# Editing an antibody Fv against the NrdR ATP-cone domain

The target is the ATP-cone domain of the transcriptional repressor NrdR from Bacillus anthracis.

Target sequence: LIVVKKEGTREEFNKEKILRGLIKACEKRPVSLRQLEEVTQSVERELRNLGISEVKSDMIGEIVMEELRDIDDVAYVRFASVYRQFKDLNV

Starting Fv, numbered sequentially along each chain: VH: EVKLEESGGGLVQPGGSMKLSCVASGITFSDNDMSWVRQSPEKGLEWVAEILEKLASYATHYAASVKGRFTISRDDSKSSVYLQMNNLRPEDTGIYYCTTAPLDEHGMIYWGQGTSLTVSS VL: DIVLTQSPASLAVSLGQRATISCRASESESENVLTLYNWFQQRPGQPPKLLIYAASFLESGVPARFSGSGSGTDFSLNIHPMEEDDTAMYFCQQDNEYSSTFGGGTKLEIK

Computed backbone of the complex, before any changes:
Amino acid sequence: LIVVKKEGTREEFNKEKILRGLIKACEKRPVSLRQLEEVTQSVERELRNLGISEVKSDMIGEIVMEELRDIDDVAYVRFASVYRQFKDLNV
Amino acid sequence: EVKLEESGGGLVQPGGSMKLSCVASGITFSDNDMSWVRQSPEKGLEWVAEILEKLASYATHYAASVKGRFTISRDDSKSSVYLQMNNLRPEDTGIYYCTTAPLDEHGMIYWGQGTSLTVSS
Amino acid sequence: DIVLTQSPASLAVSLGQRATISCRASESESENVLTLYNWFQQRPGQPPKLLIYAASFLESGVPARFSGSGSGTDFSLNIHPMEEDDTAMYFCQQDNEYSSTFGGGTKLEIK
């Protein structure tokens, strides 16, 4: 599975980058590591179930934000701020 | 470039008070959690207090050893964090660092050079 | 409060060999609280420098010869190959929603 960034660069999907971004957004929040690992696995499964070989980073970001909204409002805002401002989910 | 500069340390007698300041530049201060960490030869590194950023409602937390004696505060308009220290004890002696990270980075990436506090008769 | 126990307190390693520093937490993560374990390097006269974030993520600008691992209550910092510039104090840190704790430190030097 290949991730196509907004500037056109391409890299292999790496779920650890998603987890790192989630951990960053959830610093000092009442969220467990287990919850974040589950989100990461859920995002990976959803992307692979699309049956496509390439995915835009924007799509990954939207999926992650939807999951994070149900977990912690502050983490959601922090993640969304970074994602929409810098246009790079792979922190 | 990110720069943190602590000030306000010095020599103080047991039971006295002191206020430390840390001025930050090169970051969007209101987006960042701020922490104080102290260091002494005998105890090593010791986290003292933190004050979270605006989205986290500026929540504060303290090490058990200083709770009730120390108060952390911030002034986002001056890009500054403060540590008011009351009822000082000899074990509070050490170098006090302020530390932070930008919004897209982890916890304690930037550190100042520290300000020295000595609590002694 | 969680107590972090580092071992050894002092370690001498020959150039090019492997240095391993351990950190053990007095309690495991058991609540809905994000608990992170980090590693810092401190050279004489300097503030600490973050090396490893969240047990295993290498901080930007840190050489690949540094690595971190572990889970639960047992964590390690590994340096391979050992170089002269690695002579320093090393601290592990536990960080969570309410507090942070540092280990007692490990002095690492060339044998």

All structures and binding effects here come from computation, and none has been measured.

## Trial 1

VH L52I with VH L55F ranks lower than the starting design, the first baseline. In CDR-H2, Ile52 rests against target Lys28 just as leucine does. VH Phe55 keeps the contact with target Val77 and extends to Ser81. A branched or bulkier side chain may fit this loop less comfortably, but no lost contact accounts for the drop.

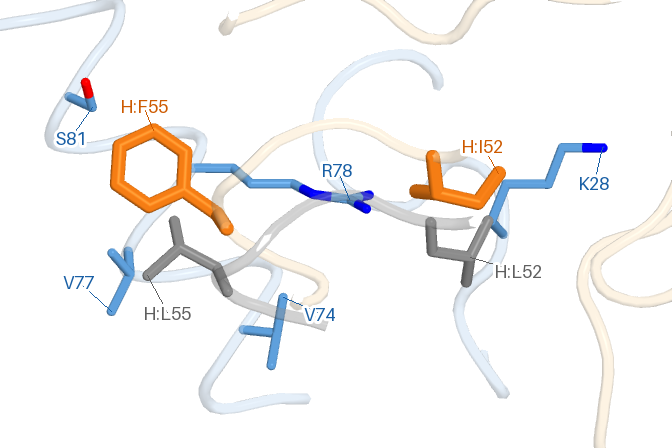
VH L52I and L55F near target Lys28, Val77 and Ser81, with old side chains gray, new ones orange and target residues blue. These views use one predicted model apiece and draw its polar contacts as dashes; the discussion ignores those that don't recur across predictions.

## Trial 2

VL D95E and VL E97D, both in CDR-L3, are predicted to be tolerated, and the baseline stays. VL Asp95 forms a salt bridge with target Lys28, which the longer glutamate only grazes. Shortening VL 97 preserves packing on target Lys28 and Arg29 but gives up Pro30. The bridge appears dispensable here, perhaps because VH Glu50 also pairs with that lysine.

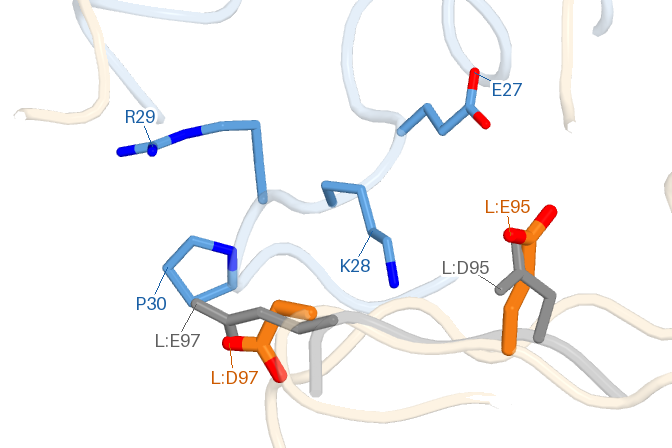
VL D95E and E97D beside target Lys28, Arg29 and Pro30.

## Trial 3

The pair VH D104E and VL A54M is predicted to be damaging. In CDR-H3, Asp104 packs against target Val82, whereas glutamate merely brushes Val82 and Lys24. In CDR-L2, Met54 adds target Arg20 to alanine's contact with Ile23. Elsewhere, VL Leu34 loses target Leu36, and VL Asp95 comes close to the similarly charged target Glu27. The longer side chains may be nudging the interface out of position.

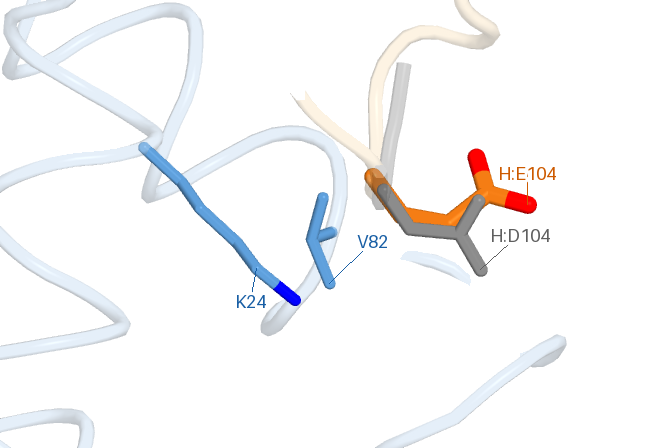
VH D104E with target Lys24 and Val82.

## Trial 4

With VL L34M and VL L58V, the design ranks level with the baseline, which is retained. Leu34 in CDR-L1 lies against target Cys26, Leu33 and Leu36, and forms a backbone-to-backbone hydrogen bond with Val31. Methionine keeps that bond and trades target Leu36 for Ile23 and Ser32, so a flexible hydrophobic chain seems to suit this patch too. VL Val58 gives up only a faint contact with target Arg20.

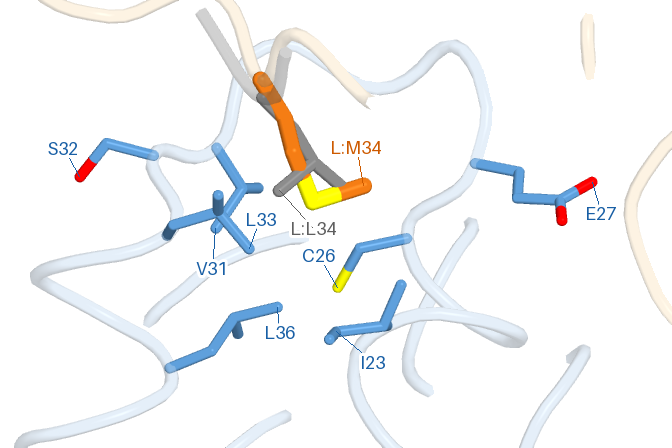
VL L34M among target Ile23, Cys26, Val31, Ser32, Leu33 and Leu36.

## Trial 5

Combining VL L34N with VL E97Y ranks lower. VL Asn34 holds the backbone bond to target Val31 but loses all of leucine's packing, as might be expected of a short polar group facing a greasy surface. VL Tyr97 covers target Lys28, Arg29 and Pro30, as glutamate does, yet VH Glu50 and Leu52 stop packing on Lys28. Either loss could contribute.

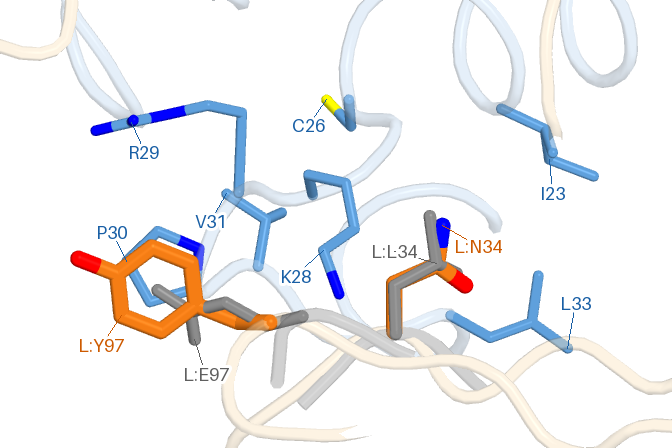
VL L34N and E97Y with target Cys26, Lys28, Arg29, Pro30, Val31 and Leu33.

## Trial 6

VL Y53V together with VL S99Q is predicted to be damaging. The framework residue VL Tyr53 lays its ring on target Ile23 and hydrogen-bonds to Glu27. Valine has neither the reach nor the hydroxyl, and makes no lasting contact. VL Gln99 loses only serine's marginal touch on target Lys28, so the tyrosine is the likelier source of the cost.

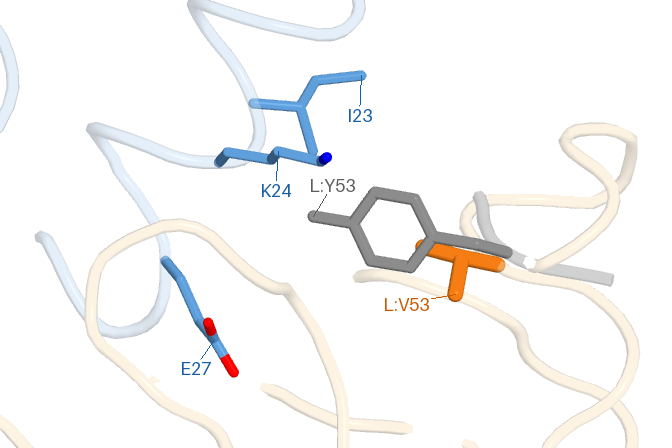
VL Y53V facing target Ile23, Lys24 and Glu27.

## Trial 7

VL L34M, now paired with VL Y53N, ranks below the baseline. VL Met34 makes the same contacts as in trial 4, while VL Asn53 loses both target Ile23 and Glu27. New contacts form, from VH His106 to target Ile23 and from VL Glu29 and Asn32 to the target backbone at Leu33 and Val31, without making up the difference. Since methionine was tolerated earlier, suspicion again falls on removing the tyrosine.

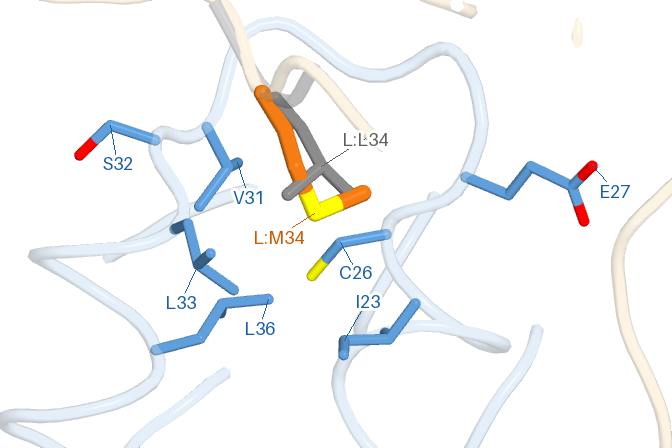
VL L34M with target Ile23, Cys26, Val31, Ser32 and Leu33.

## Trial 8

For VL L34I with VL Y53N, the design ranks far lower. The complex cannot be modelled with confidence, so its contacts offer no explanation. This variant differs from trial 7 only at VL 34, which makes isoleucine a poorer choice than methionine in this background. Its branching next to the backbone may hinder the fit against the target.

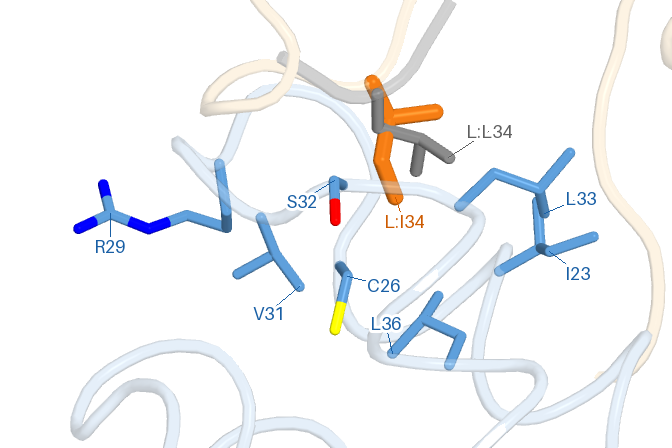
VL L34I in relation to target Cys26, Val31, Leu33 and Leu36.

## Trial 9

VL L34I and VL D95S are together predicted to be damaging. VL Ile34 keeps the backbone bond and packs on target Cys26, Val31 and Ser32, but misses Leu33 and Leu36. VL Ser95 cannot form the salt bridge to target Lys28, and VL Phe57 picks up target Glu16. As trial 2 loses the same bridge without penalty, isoleucine looks the more probable cause: shape seems to matter as well as hydrophobicity.

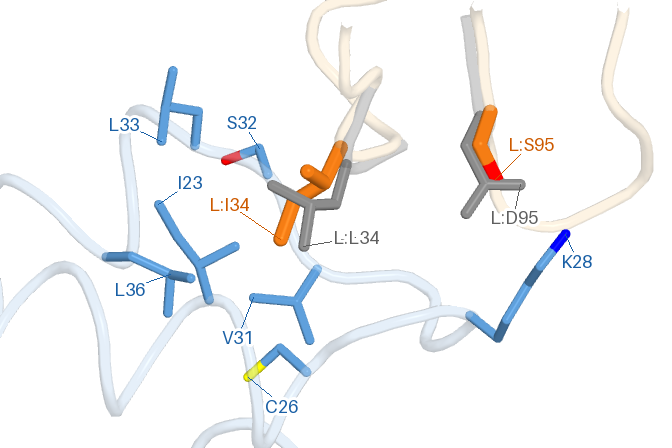
VL L34I and D95S near target Cys26, Lys28, Val31, Ser32, Leu33 and Leu36.

## Trial 10

A design carrying VH L55G and VL E31K ranks lower. Its binding geometry is too uncertain for new contacts to be read. Glycine removes the side chain that rests on target Val77, and lysine reverses the charge of a CDR-L1 residue that just reaches target Ser32. Both are plausible costs, and they cannot be separated.

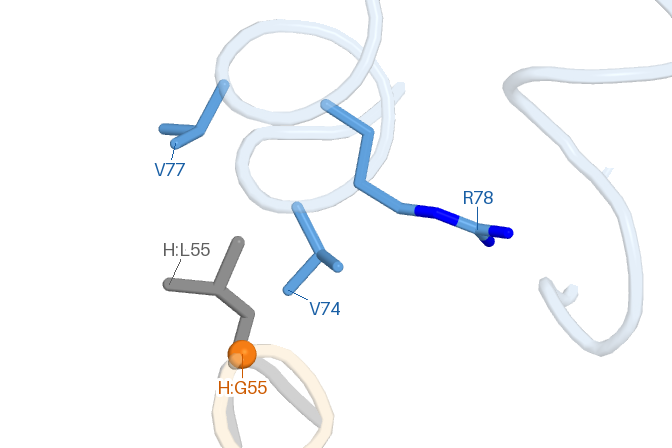
VH L55G overlaid on the baseline pose, with target Val74, Val77 and Arg78.

## Trial 11

Introducing VL L34Q and VL F57Y is predicted to be damaging. VL Gln34 skims many target residues between Ile23 and Leu36, without leucine's firm packing or its backbone bond to Val31. In CDR-L2, the ring at 57 shifts from target Arg20 to Leu19. As with asparagine, a polar amide at VL 34 seems ill matched to the patch, though the tyrosine may share the cost.

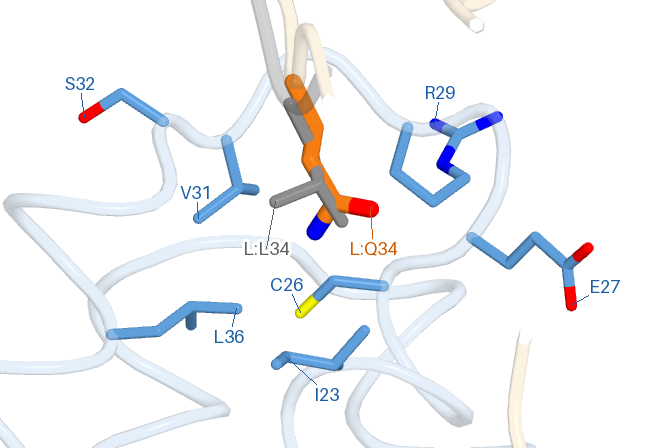
VL L34Q with target Ile23, Cys26, Val31, Ser32 and Leu36.

## Trial 12

VL V33H with VL E97M ranks higher, and both edits enter the baseline. VL Val33 lightly touches target Val31 and Ser32; histidine extends that loose contact to Arg29 and Pro30. VL Met97 packs on target Lys28, Arg29 and Pro30 as glutamate does, and its nonpolar chain may better suit the proline ring and the hydrocarbon stems of the basic residues. VL Glu31 also gains a salt bridge to target Arg34. Neither edit can be credited alone.

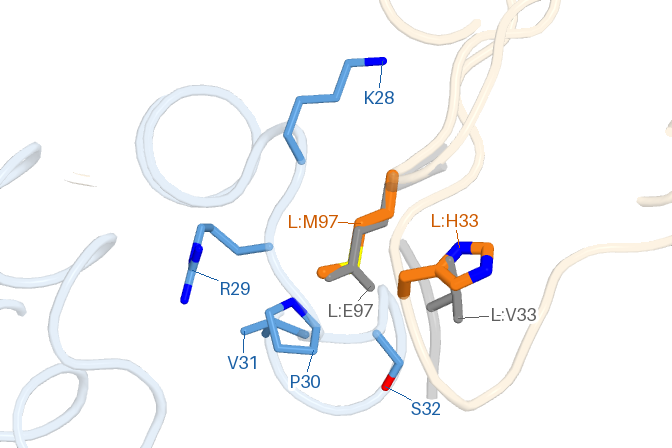
VL V33H and E97M along target Lys28, Arg29, Pro30, Val31 and Ser32.

## Trial 13

Against the new baseline, VL S30L plus VL F57T ranks far lower. VL Thr57 loses phenylalanine's packing on target Arg20, and VL Leu30 loses serine's light touch on target Ser32. The bridge from VL Glu31 to target Arg34 disappears, as does packing of VL Leu36 on target Glu27. Threonine may be too short to reach the helix, while the leucine may disturb CDR-L1.

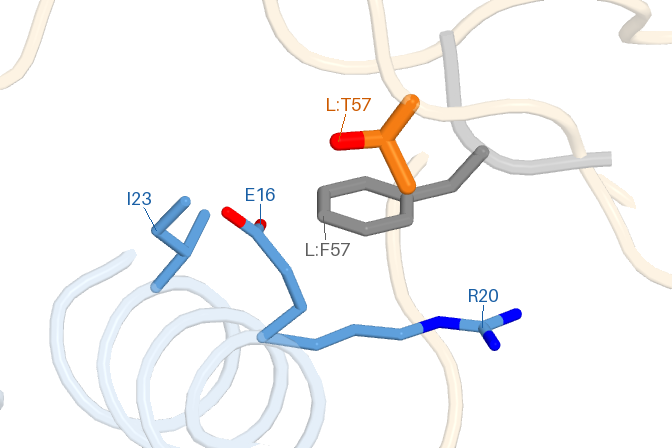
VL F57T opposite target Glu16, Arg20 and Ile23.

## Trial 14

VH H106G and VL H33E are predicted to be advantageous, and the pair is carried forward as the baseline. His106 in CDR-H3 packs on target Lys24, whereas glycine only grazes Lys24 and Glu27. VL Glu33 keeps histidine's loose contacts from target Arg29 to Ser32. The gains lie elsewhere: VL Ala54 regains target Ile23 and VL Glu59 regains its salt bridge to target Arg20, although VL Asp95 approaches the acidic target Glu27. Removing bulk may let the Fv settle, and an acid may suit the basic surroundings of target Arg29, but neither effect is isolated.

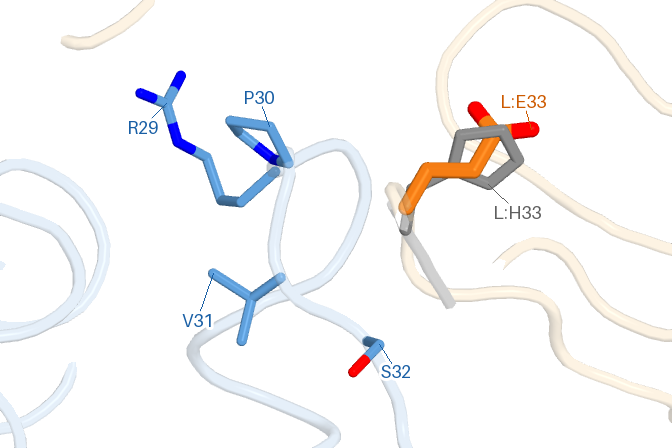
VL H33E beside target Arg29, Pro30, Val31 and Ser32.

## Trial 15

The edits VL Y53V and VL L58F are predicted to be strongly damaging. In this baseline, VL Tyr53 packs on target Ile23, Lys24 and Glu27 and hydrogen-bonds to Glu27, while the backbone of VL Leu58 bonds to target Arg20. Neither replacement holds a contact. New interactions, including a salt bridge from VH Asp33 to target Arg78, suggest a shifted pose that fails to compensate.

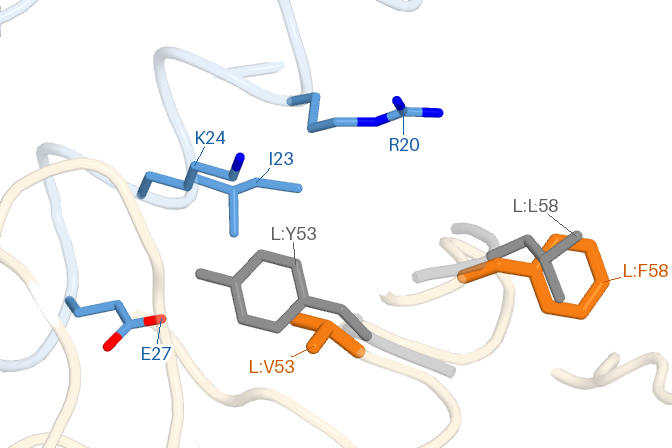
VL Y53V and L58F near target Arg20, Ile23, Lys24 and Glu27.

## Trial 16

VL A54L combined with VL L58D ranks far below the baseline. VL Leu54 still packs on target Ile23, but VL Leu36 no longer does, which hints at crowding. VL Asp58 loses the backbone bond to target Arg20 and forms no salt bridge in its place. New contacts from VH Leu55 to target Val74 and VH Glu105 to target Lys24 do not rescue the design.

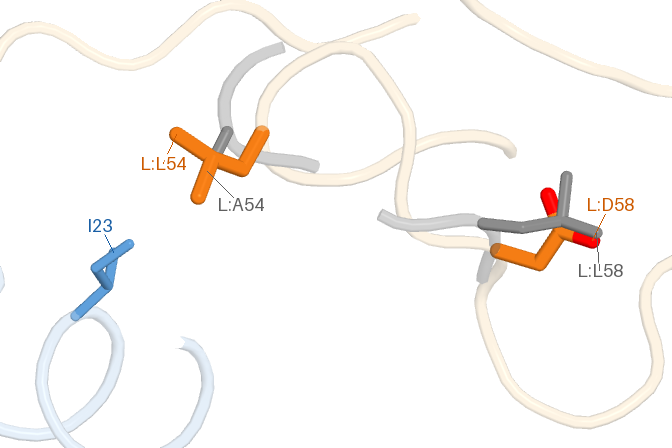
VL A54L next to target Ile23.

## Trial 17

VL F57E and VL D95Q are predicted to be tolerated, leaving the baseline unchanged. VL Glu57 gives up target Glu16, still packs on Arg20 and adds a salt bridge to Lys24, so an aromatic ring is not essential here. VL Gln95 loses the bridge to target Lys28 but replaces the like-charge encounter with Glu27 by a hydrogen bond. VH Glu105 gains a bridge to target Lys24, while VL Ala54 and Glu59 lose target Ile23 and Arg20. Gains and losses appear to cancel.

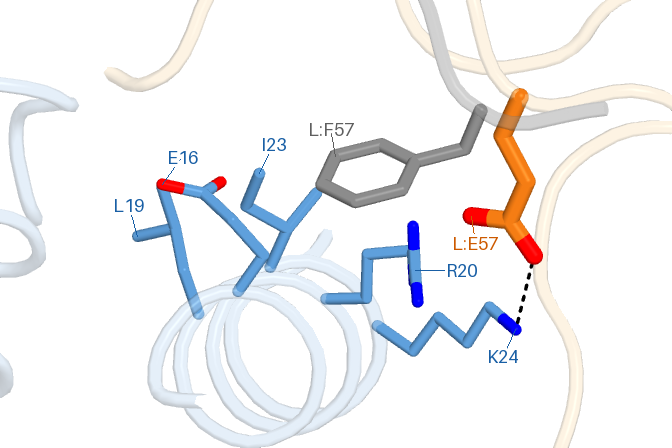
VL F57E with target Glu16, Arg20 and Lys24.

## Trial 18

With VL A54G and VL M97N, the design ranks lower. Glycine lacks the methyl group that meets target Ile23. VL Asn97 retains target Lys28 but exchanges packing on Arg29 and Pro30 for a hydrogen bond to the Arg29 backbone. Reduced nonpolar contact may explain the drop, though the similarly short VL Asp97 was tolerated in trial 2.

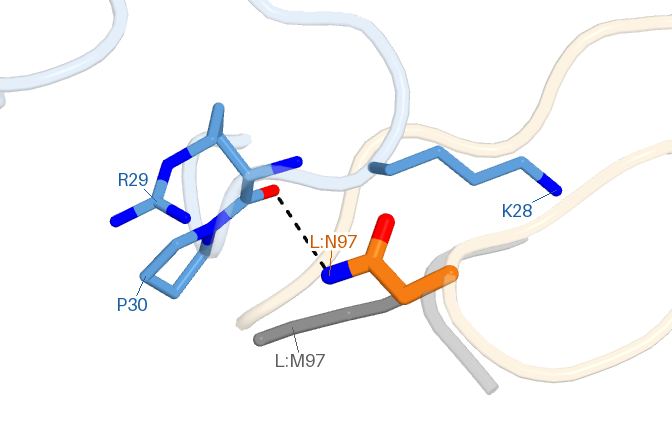
VL M97N beside target Lys28, Arg29 and Pro30.

## The final design

The best design is the baseline from trial 14, which differs from the start by VH H106G, VL V33E and VL E97M. It ranks far higher than the starting Fv, and its interface is predicted with confidence.

Final sequence: VH: EVKLEESGGGLVQPGGSMKLSCVASGITFSDNDMSWVRQSPEKGLEWVAEILEKLASYATHYAASVKGRFTISRDDSKSSVYLQMNNLRPEDTGIYYCTTAPLDEGGMIYWGQGTSLTVSS VL: DIVLTQSPASLAVSLGQRATISCRASESESENELTLYNWFQQRPGQPPKLLIYAASFLESGVPARFSGSGSGTDFSLNIHPMEEDDTAMYFCQQDNMYSSTFGGGTKLEIK

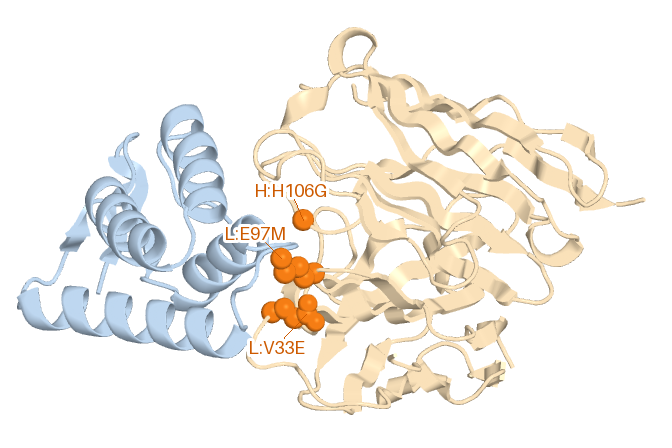
The final complex, with the target pale blue, the binder pale orange and the side chains that differ from the start as orange spheres.

## What this target wants

The predictions favor a binder that covers the target helix from Arg20 to Cys26 and follows the loop after it. VL 34 prefers leucine or methionine against target Cys26 and Leu33, with a backbone bond to Val31. VL Tyr53 supplies both a ring for target Ile23 and a hydroxyl for Glu27. Nearby, the favored residues are a small alanine at VL 54, leucine at VL 58, and a side chain at VL 57 that reaches target Arg20, such as phenylalanine or glutamate.

In the final model, acids meet the target's basic residues: VH Glu50 and VL Asp95 pair with Lys28, VH Glu53 with Arg78, and VL Glu59 with Arg20. The VL Asp95 bridge appears replaceable. VH Leu55 and Asp104 rest on target Val77 and Val82. Methionine at VL 97, glutamate at VL 33 and glycine at VH 106 are favored in combination.

The predictions argue against polar amides or isoleucine at VL 34, replacing VL Tyr53 with a smaller residue, resizing VL Ala54 or VH Leu55, and threonine at VL 57. Since every trial changes two residues, the firmest lessons are those that recur, at VL 34 and VL 53.